Redesigning a nanobody against cytochrome b pre-mRNA-processing protein 3

The target is cytochrome b pre-mRNA-processing protein 3 from Limimonas halophila.

Target sequence: MLGRMFRRKQPEADMARALYDRVVEQARAPVFYRDLGVPDTLDGRFDAIVLHATLVIRRLQRAANPLAERGQALFDTLVDDMDRSLREMGAGDLGVAPRVKRMAQGFYGRFDAYGRALDGEGDLCDALARNLYGTVATPDPRALELMAAYVRREAERLDSMPDDAFQGTAQVFGDPPAVGAEVGGAVD

Starting nanobody, numbered sequentially along the chain: QVQLVETGGGLVQAGGSLRLSCAASGNIPLIYSAGWYRQAPGKQRELVAAIGLFGATKYADSVQGRFTISRDNAKNAVYLQMNSLTPEDTAVYFCNARDRVTSSGRGGYDYWGQGTQVTVSS

Folding the sequences together gives this model.
């Protein structure tokens, strides 16, 4: 009974999938891995998706219903995608379920950490070091600062968008970070 | 073994307030969704309020505006603030939680508390 109250209709599931595809699309931008030191591993790619999904879900929480409920549908889509990806890599059913469960638990921890940092109740660079660069022994301080600036920019951008910007298939994020161009814009 | 434990029930005069709490014992990994149900003598159990992982809520018409469901995911706890109580709110209140939705869209495990009595005197 309770689960059926939050189960989405087919058109809502399609819109959550479209938004999730935009999240993944942004998180796959090469600059994060090539220039900003996000590990190009399953864990690093997942953490980048979680970061971007967090920004969207945080924005959706403040929207009027029914859009406010899409954050939960986006999370469901993320979980389904991870389950599918692990199975396609040959993981058995017994290996997939525990791993997906741990990833879902880790999602909320990351969501909370990033949200508090964006609200001024924590250091965003520390949150990124722990939750995006968690497998990197000594994250580059410059990469952390550039990522933090990008994350704040996108949080502000999403906050400024009207609710109807989230009801289509268009990208909701701005351009990925511009490394080099922002630092040495005059030297191009 | 995960068990839900309700607290905060009791006797209150009409117009009064109570706050129900529901906490998971043990290591429940993630409360995907949670809710409060109630059952008065001779009545069917009814949903009172539900809350999703990211804060979306739903309420029974009879409690809209008087009751507020909330959650604290750090404490793995769910709350029901009940204001402007009337004798019609007298019931046993049950906490329910679901730990996840599976990739097939089917429900995960449902957990139930033992219930806590709320009695509203006129």
């Amino acid at each position: 009974m309770l689960g059926r109250m939050f189960r989405r209709k087919q058109p809502e599931a399609d819109m959550a999938r479209a938004l999730y595809d935009r999240v993944v699309e942004q998180a796959r931008a090469p600059v994060f891995y090539r220039d900003l030191g996000v590990p190009d591993t399953l864990d690093g790619r997942f953490d980048a998706i979680v970061l971007h999904a967090t920004l969207v879900i945080r924005r959706l929480q403040r929207a009027a219903n029914p859009l406010a409920e899409r954050g939960q549908a986006l999370f469901d889509t993320l979980v389904d995608d991870m389950d599918r990806s692990l199975r396609e890599m040959g993981a058995g059913d017994l290996g997939v379920a525990p791993r997906v469960k741990r990833m879902a638990q880790g999602f909320y921890g990351r969501f909370d950490a990033y949200g508090r940092a964006l609200d001024g109740e924590g250091d965003l660079c520390d949150a990124l070091a722990r939750n995006l660069y968690g497998t990197v022994a000594t994250p580059d301080p410059r990469a952390l600062e550039l990522m933090a600036a990008y994350v704040r920019r996108e949080a502000e951008r999403l906050d400024s968008m009207p609710d109807d910007a989230f009801q289509g298939t268009a990208q909701v994020f701005g351009d990925p970070p511009a490394v080099g161009a922002e630092v040495g814009g005059a030297v191009d | 073994q995960v068990q839900l434990v309700e607290t905060g029930g009791g006797l209150v005069q009409a117009g009064g307030s109570l706050r129900l709490s529901c906490a998971a014992s043990g290591n429940i990994p993630l409360i995907y969704s949670a809710g409060w149900y109630r059952q008065a003598p001779g009545k069917q159990r009814e949903l009172v309020a539900a809350i999703g992982l990211f804060g979306a809520t739903k309420y029974a018409d009879s409690v809209q505006g008087r009751f507020t469901i909330s959650r604290d995911n750090a404490k793995n706890a769910v709350y029901l603030q009940m204001n402007s109580l009337t004798p019609e709110d007298t019931a046993v209140y049950f906490c329910n939680a679901r730990d996840r939705v599976t990739s097939s869209g089917r429900g995960g495990y449902d957990y139930w508390g033992q219930g806590t009595q709320v009695t509203v005197s006129s």

Every structure here, and every gain, loss or lack of change in binding, is computed rather than measured.

The first mutant carries R100Y in the binder's CDR3, where Arg100 has no steady contact with the target. Is it a worse binder than the starting design?

Result: No, it is predicted to bind better and becomes the running best. Tyr100 lies against target Lys101, while binder Ser103 loses its hydrogen bond to target Asp83 and gains one to Asp80. A neutral ring probably suits a neighbouring lysine better than another positive charge does.

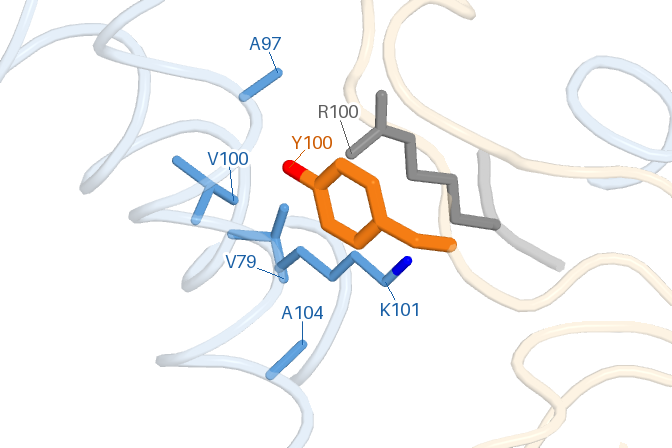
R100Y near target Val100, Lys101 and Ala104, with the old side chain gray, the new one orange and target residues blue. The close-ups each come from a single predicted structure, whose polar contacts are dashed; the text counts only contacts that most of the models share.

In CDR2, Leu53 rests on target Phe75 and Tyr108 and makes a backbone hydrogen bond to Gln72. After L53N, does the binder bind more or less avidly?

Result: Less avidly, the prediction suggests. Asn53 keeps the backbone bond but loses Phe75, and binder Asn73 parts from target Tyr108. A polar amide is probably a poor match for this aromatic surface.

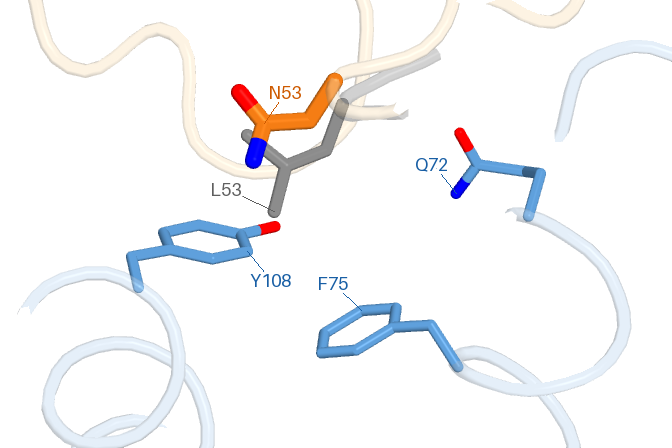
L53N with target Gln72, Phe75 and Tyr108.

L53F puts an aromatic ring in place of the same leucine, beside target Phe75 and Tyr108. Does it compromise recognition of the target?

Result: Yes, predicted recognition suffers. Phe53 reaches target Phe111 but leaves Phe75, and binder Asn73 again loses target Tyr108. Shape seems to matter here as well as hydrophobicity.

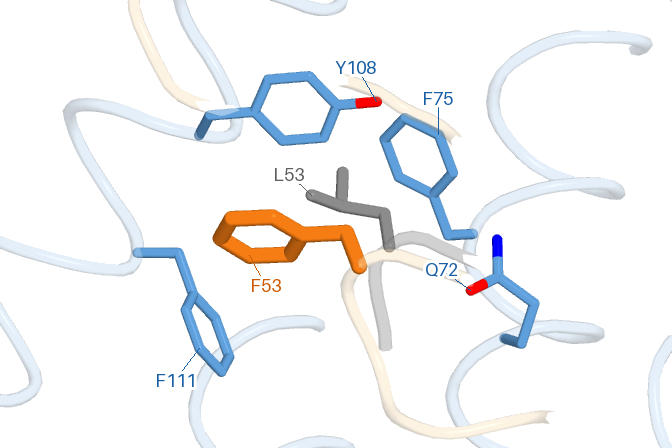
L53F with target Gln72, Phe75, Tyr108 and Phe111.

Arg98 in CDR3 only grazes target Met1 and Gly3. Would R98N hurt how the binder sticks?

Result: No, it is predicted to help, and R98N joins the running best. Asn98 itself makes little contact, but binder Ser33 gains a hydrogen bond to the backbone of target Leu2, and binder Pro29 a backbone bond to target Gln105. Removing a long, positive side chain may let the target's arginine-rich N-terminal segment settle closer.

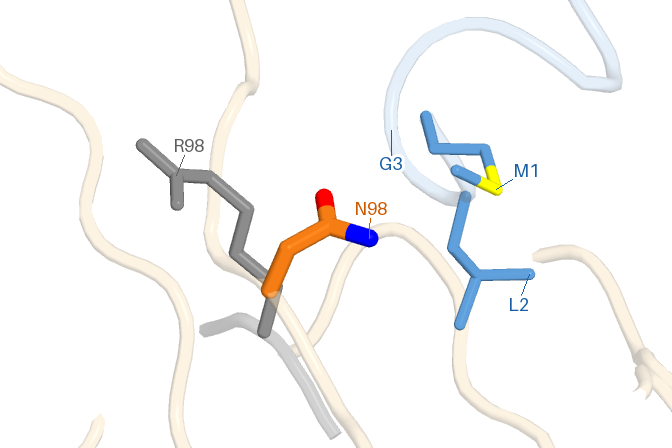
R98N with target Met1, Leu2 and Gly3.

Tyr32 in CDR1 touches target Arg7, Gln72 and Phe75 and hydrogen-bonds to Asp76, while Ile51 and Gly52 in CDR2 brush target Phe6. Are Y32R, I51V and G52K together likely to make the binder stickier?

Result: No, it is predicted to be less sticky. The pose shifts, Arg32 forms a salt bridge with Asp76 but loses Phe75, Lys52 meets Gln72, and Val51 has no lasting contact. Lost aromatic packing may contribute, though no single substitution can be blamed.

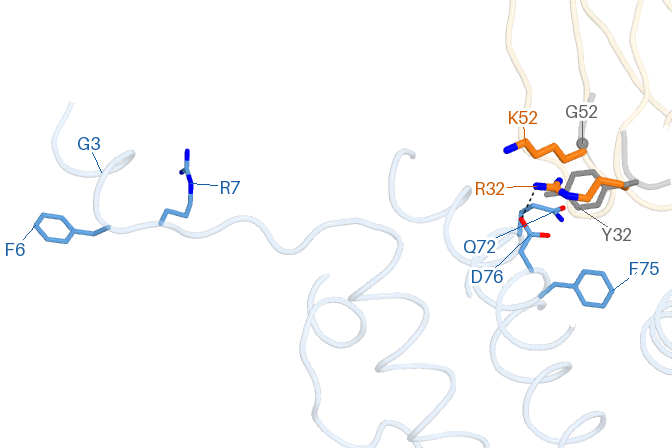
Y32R and G52K with target Phe6, Arg7, Gln72, Phe75 and Asp76.

Binder Gly52, having no side chain, only skims target Phe6 and Gln72. Suppose G52Y were present. Would this become a poorer binder?

Result: No, a better one by prediction, so G52Y is carried forward. Tyr52 lies against target Leu2, Arg4, Met5 and Gln72 and hydrogen-bonds to the Gly3 backbone. Binder Ala56 also gains Met5. The ring probably fills a space between the target's N-terminal segment and the helix bearing Gln72.

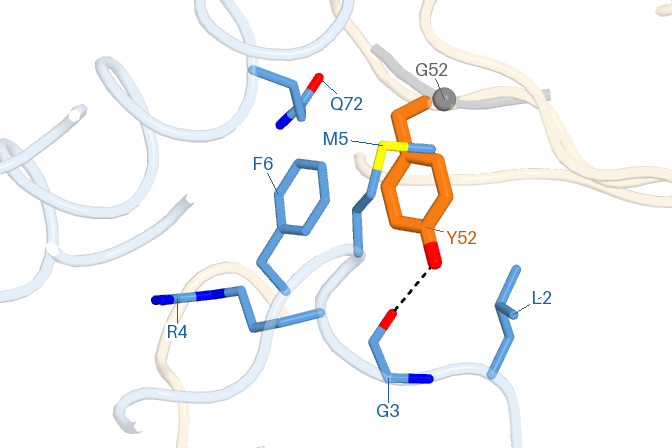
G52Y with target Leu2, Gly3, Arg4, Met5 and Gln72.

The next mutant combines L53I with S103R and G107D in CDR3. Leu53 sits on target Phe75 and Tyr108, Ser103 grazes target Arg4 and Asp80, and Gly107 makes a backbone hydrogen bond to target Lys101. Is this a worse binder than the running best?

Result: Yes, it is predicted to bind worse. Ile53 keeps the leucine's contacts, and Arg103 touches target Met5 and forms a salt bridge with Asp80. However, Asp107 lacks the bond to Lys101, and binder Ala56 and Lys58 come off Met5. These losses may outweigh the new charge pair.

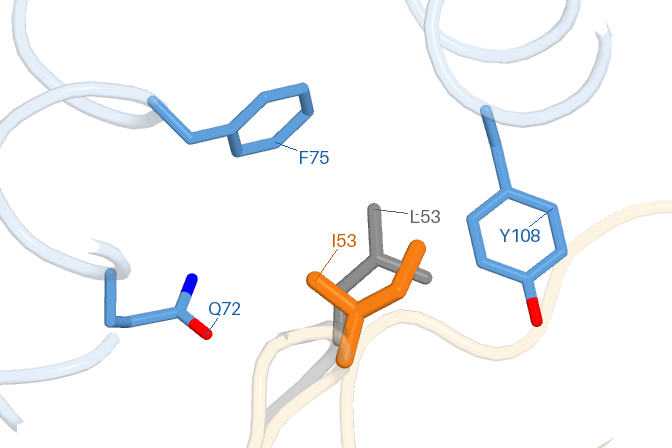
L53I with target Gln72, Phe75 and Tyr108.

Binder Tyr52 lies along the target's N-terminal segment, and Leu53 on its aromatic patch. Val101 in CDR3 touches target Ala104 and makes a backbone hydrogen bond to Arg4. After Y52G, L53I and V101T, does the binder bind more or less avidly?

Result: Far less avidly, according to the prediction. The binder shifts, Gly52 hardly reaches the target, Ile53 misses target Phe75, and Thr101 has no stable partner. Removing the helpful tyrosine is a likely cause, though the other substitutions may add to it.

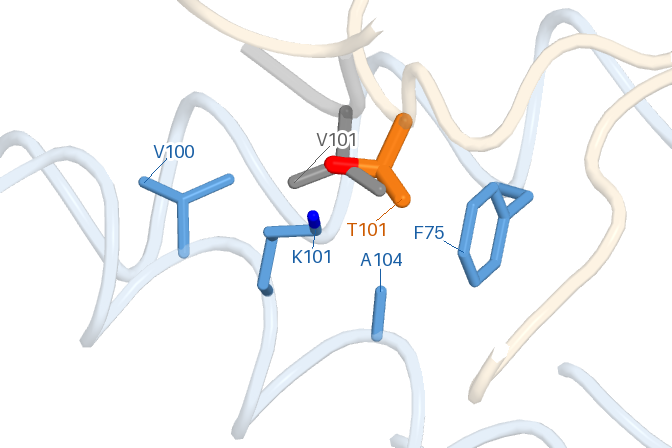
V101T with target Phe75, Val100, Lys101 and Ala104.

L53I alone changes only the branching of the binder side chain that rests on target Phe75 and Tyr108. Does it compromise recognition?

Result: No, predicted recognition is about the same, and the running best keeps Leu53. Ile53 loses the backbone bond to target Gln72 but touches both rings, which suggests that aliphatic packing is what counts here.

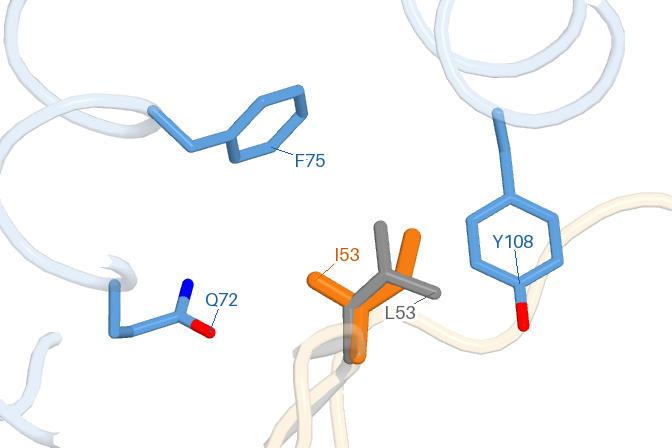
L53I beside target Gln72, Phe75 and Tyr108.

With Tyr52 now beside it, binder Leu53 still contacts target Gln72, Phe75 and Tyr108. Would L53N hurt how the binder sticks in this setting?

Result: Yes, it is predicted to hurt. Asn53 loses Phe75 and only brushes the others, while binder Tyr52 slips off target Leu2 and Arg4. As before, the patch appears to need a nonpolar partner.

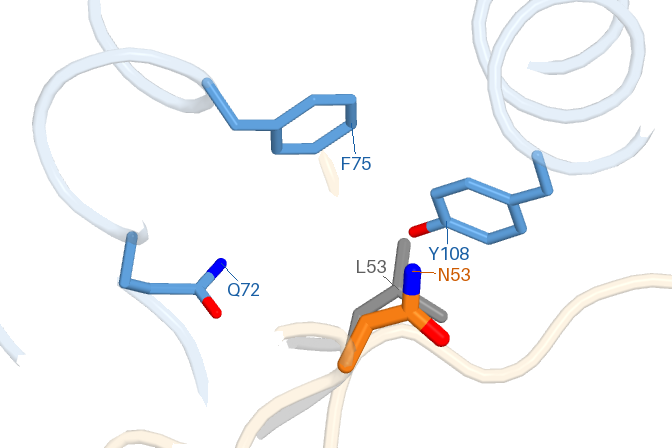
L53N beside target Gln72, Phe75 and Tyr108.

Binder Gly107 holds target Lys101 through a backbone hydrogen bond. Is G107D alone likely to make the binder stickier?

Result: No, predicted binding is essentially unchanged, and the running best stays. Asp107 keeps the bond and adds contact with target Ala97. It forms no salt bridge with Lys101, which may be why the charge brings no clear benefit.

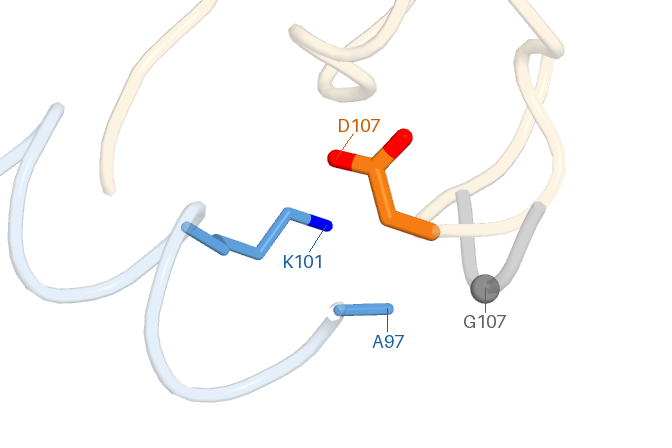
G107D with target Ala97 and Lys101.

In the running best, Tyr100 no longer has a steady contact, Ser103 skims target Arg4 and Asp80, and Gly107 bonds to target Lys101. Suppose Y100R, S103R and G107D were present. Would this become a poorer binder?

Result: No, it is predicted to be a better one, and all three are carried forward. The restored Arg100 stays free of the target. Arg103 forms a salt bridge with Asp80 and leans on target Arg8, despite the like charges of Arg4 and Arg8. Asp107 rests against target Ala97 and Lys101, and binder Asp99 gains a backbone bond to that lysine. The salt bridge may pay off when Lys101 stays engaged, but S103R and G107D fare worse alongside L53I, so the gain belongs to the combination.

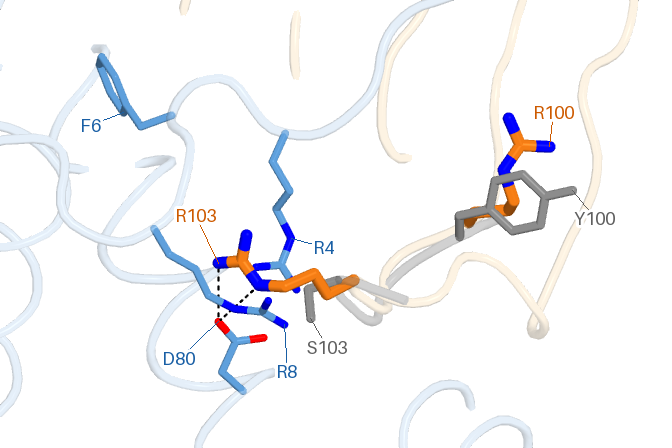
S103R and Y100R with target Arg4, Phe6, Arg8 and Asp80.

Binder Tyr52 now touches target Met5 and Gln72 and hydrogen-bonds to the Gly3 backbone. Is the Y52R mutant a worse binder than the running best?

Result: Yes, its predicted binding is worse. Arg52 makes a salt bridge with target Asp76 but leaves Gly3 and Met5 and approaches the positive Arg8. Binder Tyr32 also loses its packing against Asp76. The charge pair apparently cannot replace the ring's fit.

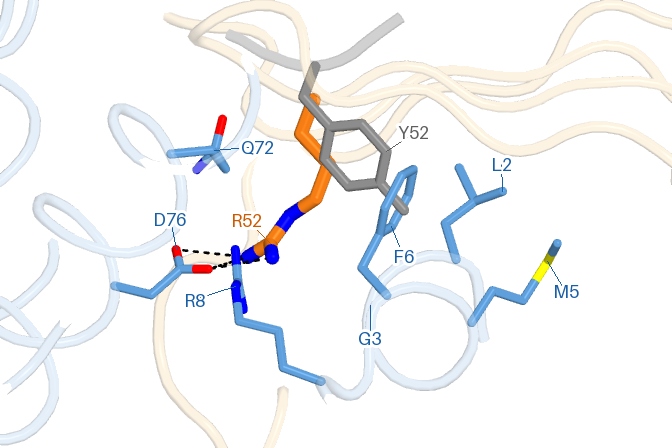
Y52R with target Gly3, Met5, Arg8, Gln72 and Asp76.

Phe54 in CDR2 nestles among target Ile57, Phe75, Phe107, Tyr108 and Phe111, with backbone bonds to Gln61 and Gln72. Binder Lys58 touches target Met5, and binder Arg103 pairs with target Asp80. After F54Y, K58D and R103N, does the binder bind more or less avidly?

Result: Far less avidly, by prediction. The mutant cannot be placed reliably on the target, so its contacts are unknown. A hydroxyl in a hydrophobic pocket and the loss of a salt bridge are plausible costs, but none of the substitutions is tested alone.

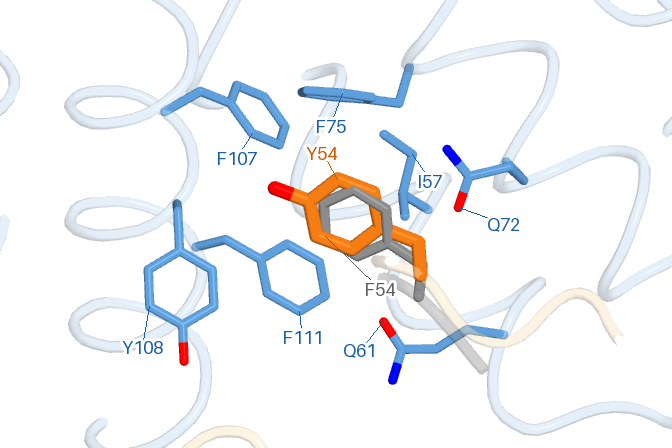
F54Y with target Ile57, Phe75, Phe107, Tyr108 and Phe111.

Ala50 in CDR2 sits against target Leu2. Does A50Q compromise recognition?

Result: No, modelled recognition is about the same, and Ala50 stays. Gln50 finds no steady partner, and binder Tyr52 loses its hydrogen bond to target Gly3. Neither lost contact seems essential.

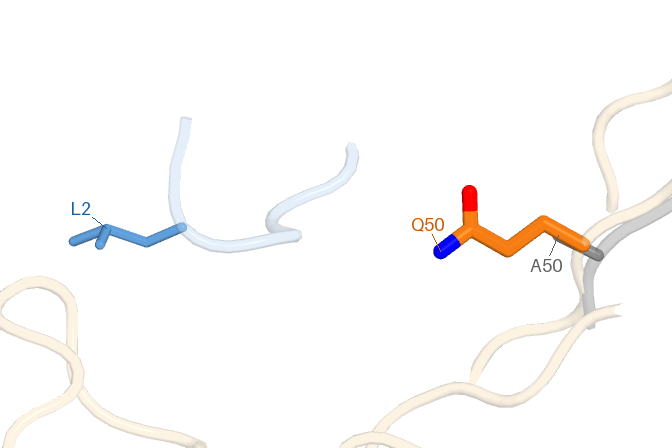
A50Q with target Leu2.

Binder Tyr52 contacts target Gly3, Met5 and Gln72. In CDR3, Arg106 lightly brushes target Asp93 and Ala97, and Tyr109 makes no lasting contact. Would Y52K, R106S and Y109E together hurt how the binder sticks?

Result: Yes, they are predicted to hurt. Lys52 trades Gly3 and Met5 for a salt bridge with target Asp76, while Ser106 and Glu109 make little or no contact. The contact changes point toward position 52, although this mutant cannot isolate it.

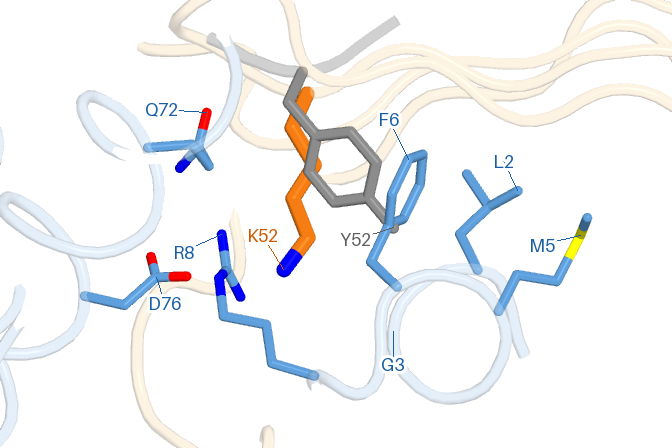
Y52K with target Gly3, Met5, Gln72 and Asp76.

Y52K alone replaces the binder ring that lies against target Met5 and Gln72. Is it likely to make the binder stickier?

Result: No, it is expected to be less sticky, so this substitution suffices for a loss. The pose shifts and Lys52 again pairs with target Asp76. As with arginine, binder Ala50 and Ala56 lose target Leu2 and Met5 respectively, suggesting a looser hold on the N-terminal segment.

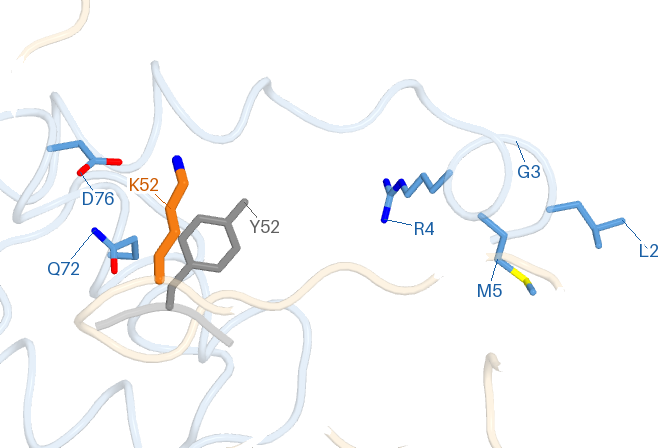
Y52K with target Leu2, Met5, Gln72 and Asp76.

In the running best, Asn98 hydrogen-bonds to the backbone of target Leu2. Suppose N98L were present. Would this become a poorer binder?

Result: Yes, a far poorer one in the prediction. Leucine is similar in size, but its side chain cannot hydrogen-bond, and it only grazes Leu2. Binder Tyr32 also loses its bond to target Gln72. The small amide probably helps pin the target's N-terminus.

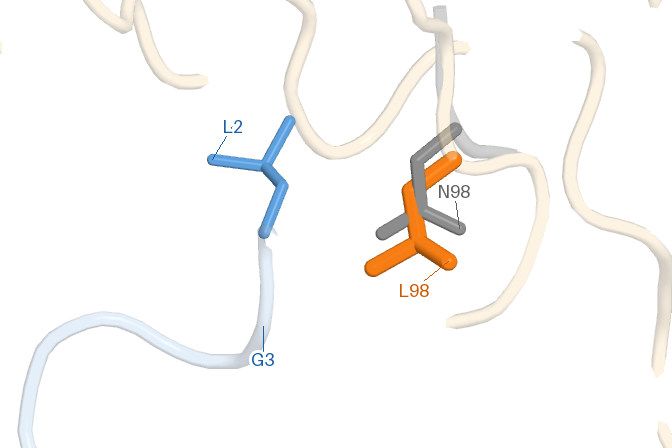
N98L with target Leu2 and Gly3.

The best design overall carries G52Y, R98N, S103R and G107D, with position 100 back to arginine. It is predicted to bind far better than the start, and its interface is modelled with confidence.

Final sequence: QVQLVETGGGLVQAGGSLRLSCAASGNIPLIYSAGWYRQAPGKQRELVAAIYLFGATKYADSVQGRFTISRDNAKNAVYLQMNSLTPEDTAVYFCNANDRVTRSGRDGYDYWGQGTQVTVSS

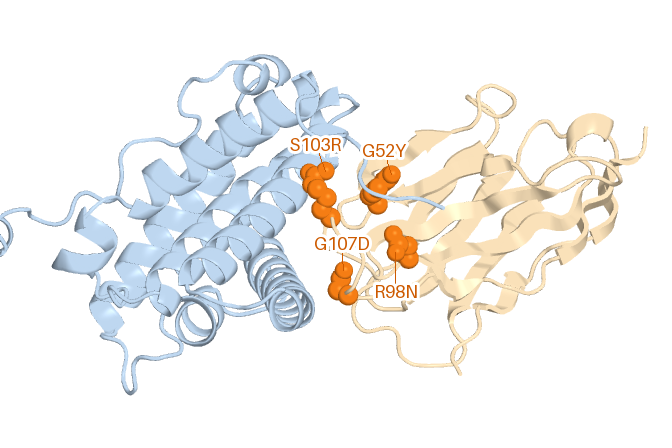
The whole final complex, with the target pale blue, the binder pale orange and side chains that differ from the start as orange spheres.

On the target's helices, the predictions favor a binder that covers the hydrophobic patch around Phe75 and Tyr108. Binder Phe54 fills the pocket there and Tyr32 bonds to target Gln72 and Asp76, though neither is varied alone. Binder position 53 does best with leucine or isoleucine, and worse with asparagine or phenylalanine.

At the target's N-terminal segment, they favor tyrosine at binder position 52 to lie against Met5, and a small hydrogen-bonding asparagine at 98. Avoid glycine or a positive charge at 52, even where a salt bridge forms, and avoid leucine or arginine at 98. Position 50 tolerates glutamine. In CDR3, Arg103 facing target Asp80 and Asp107 beside target Lys101 are favored only in combination, with Leu53 and Arg100 in place.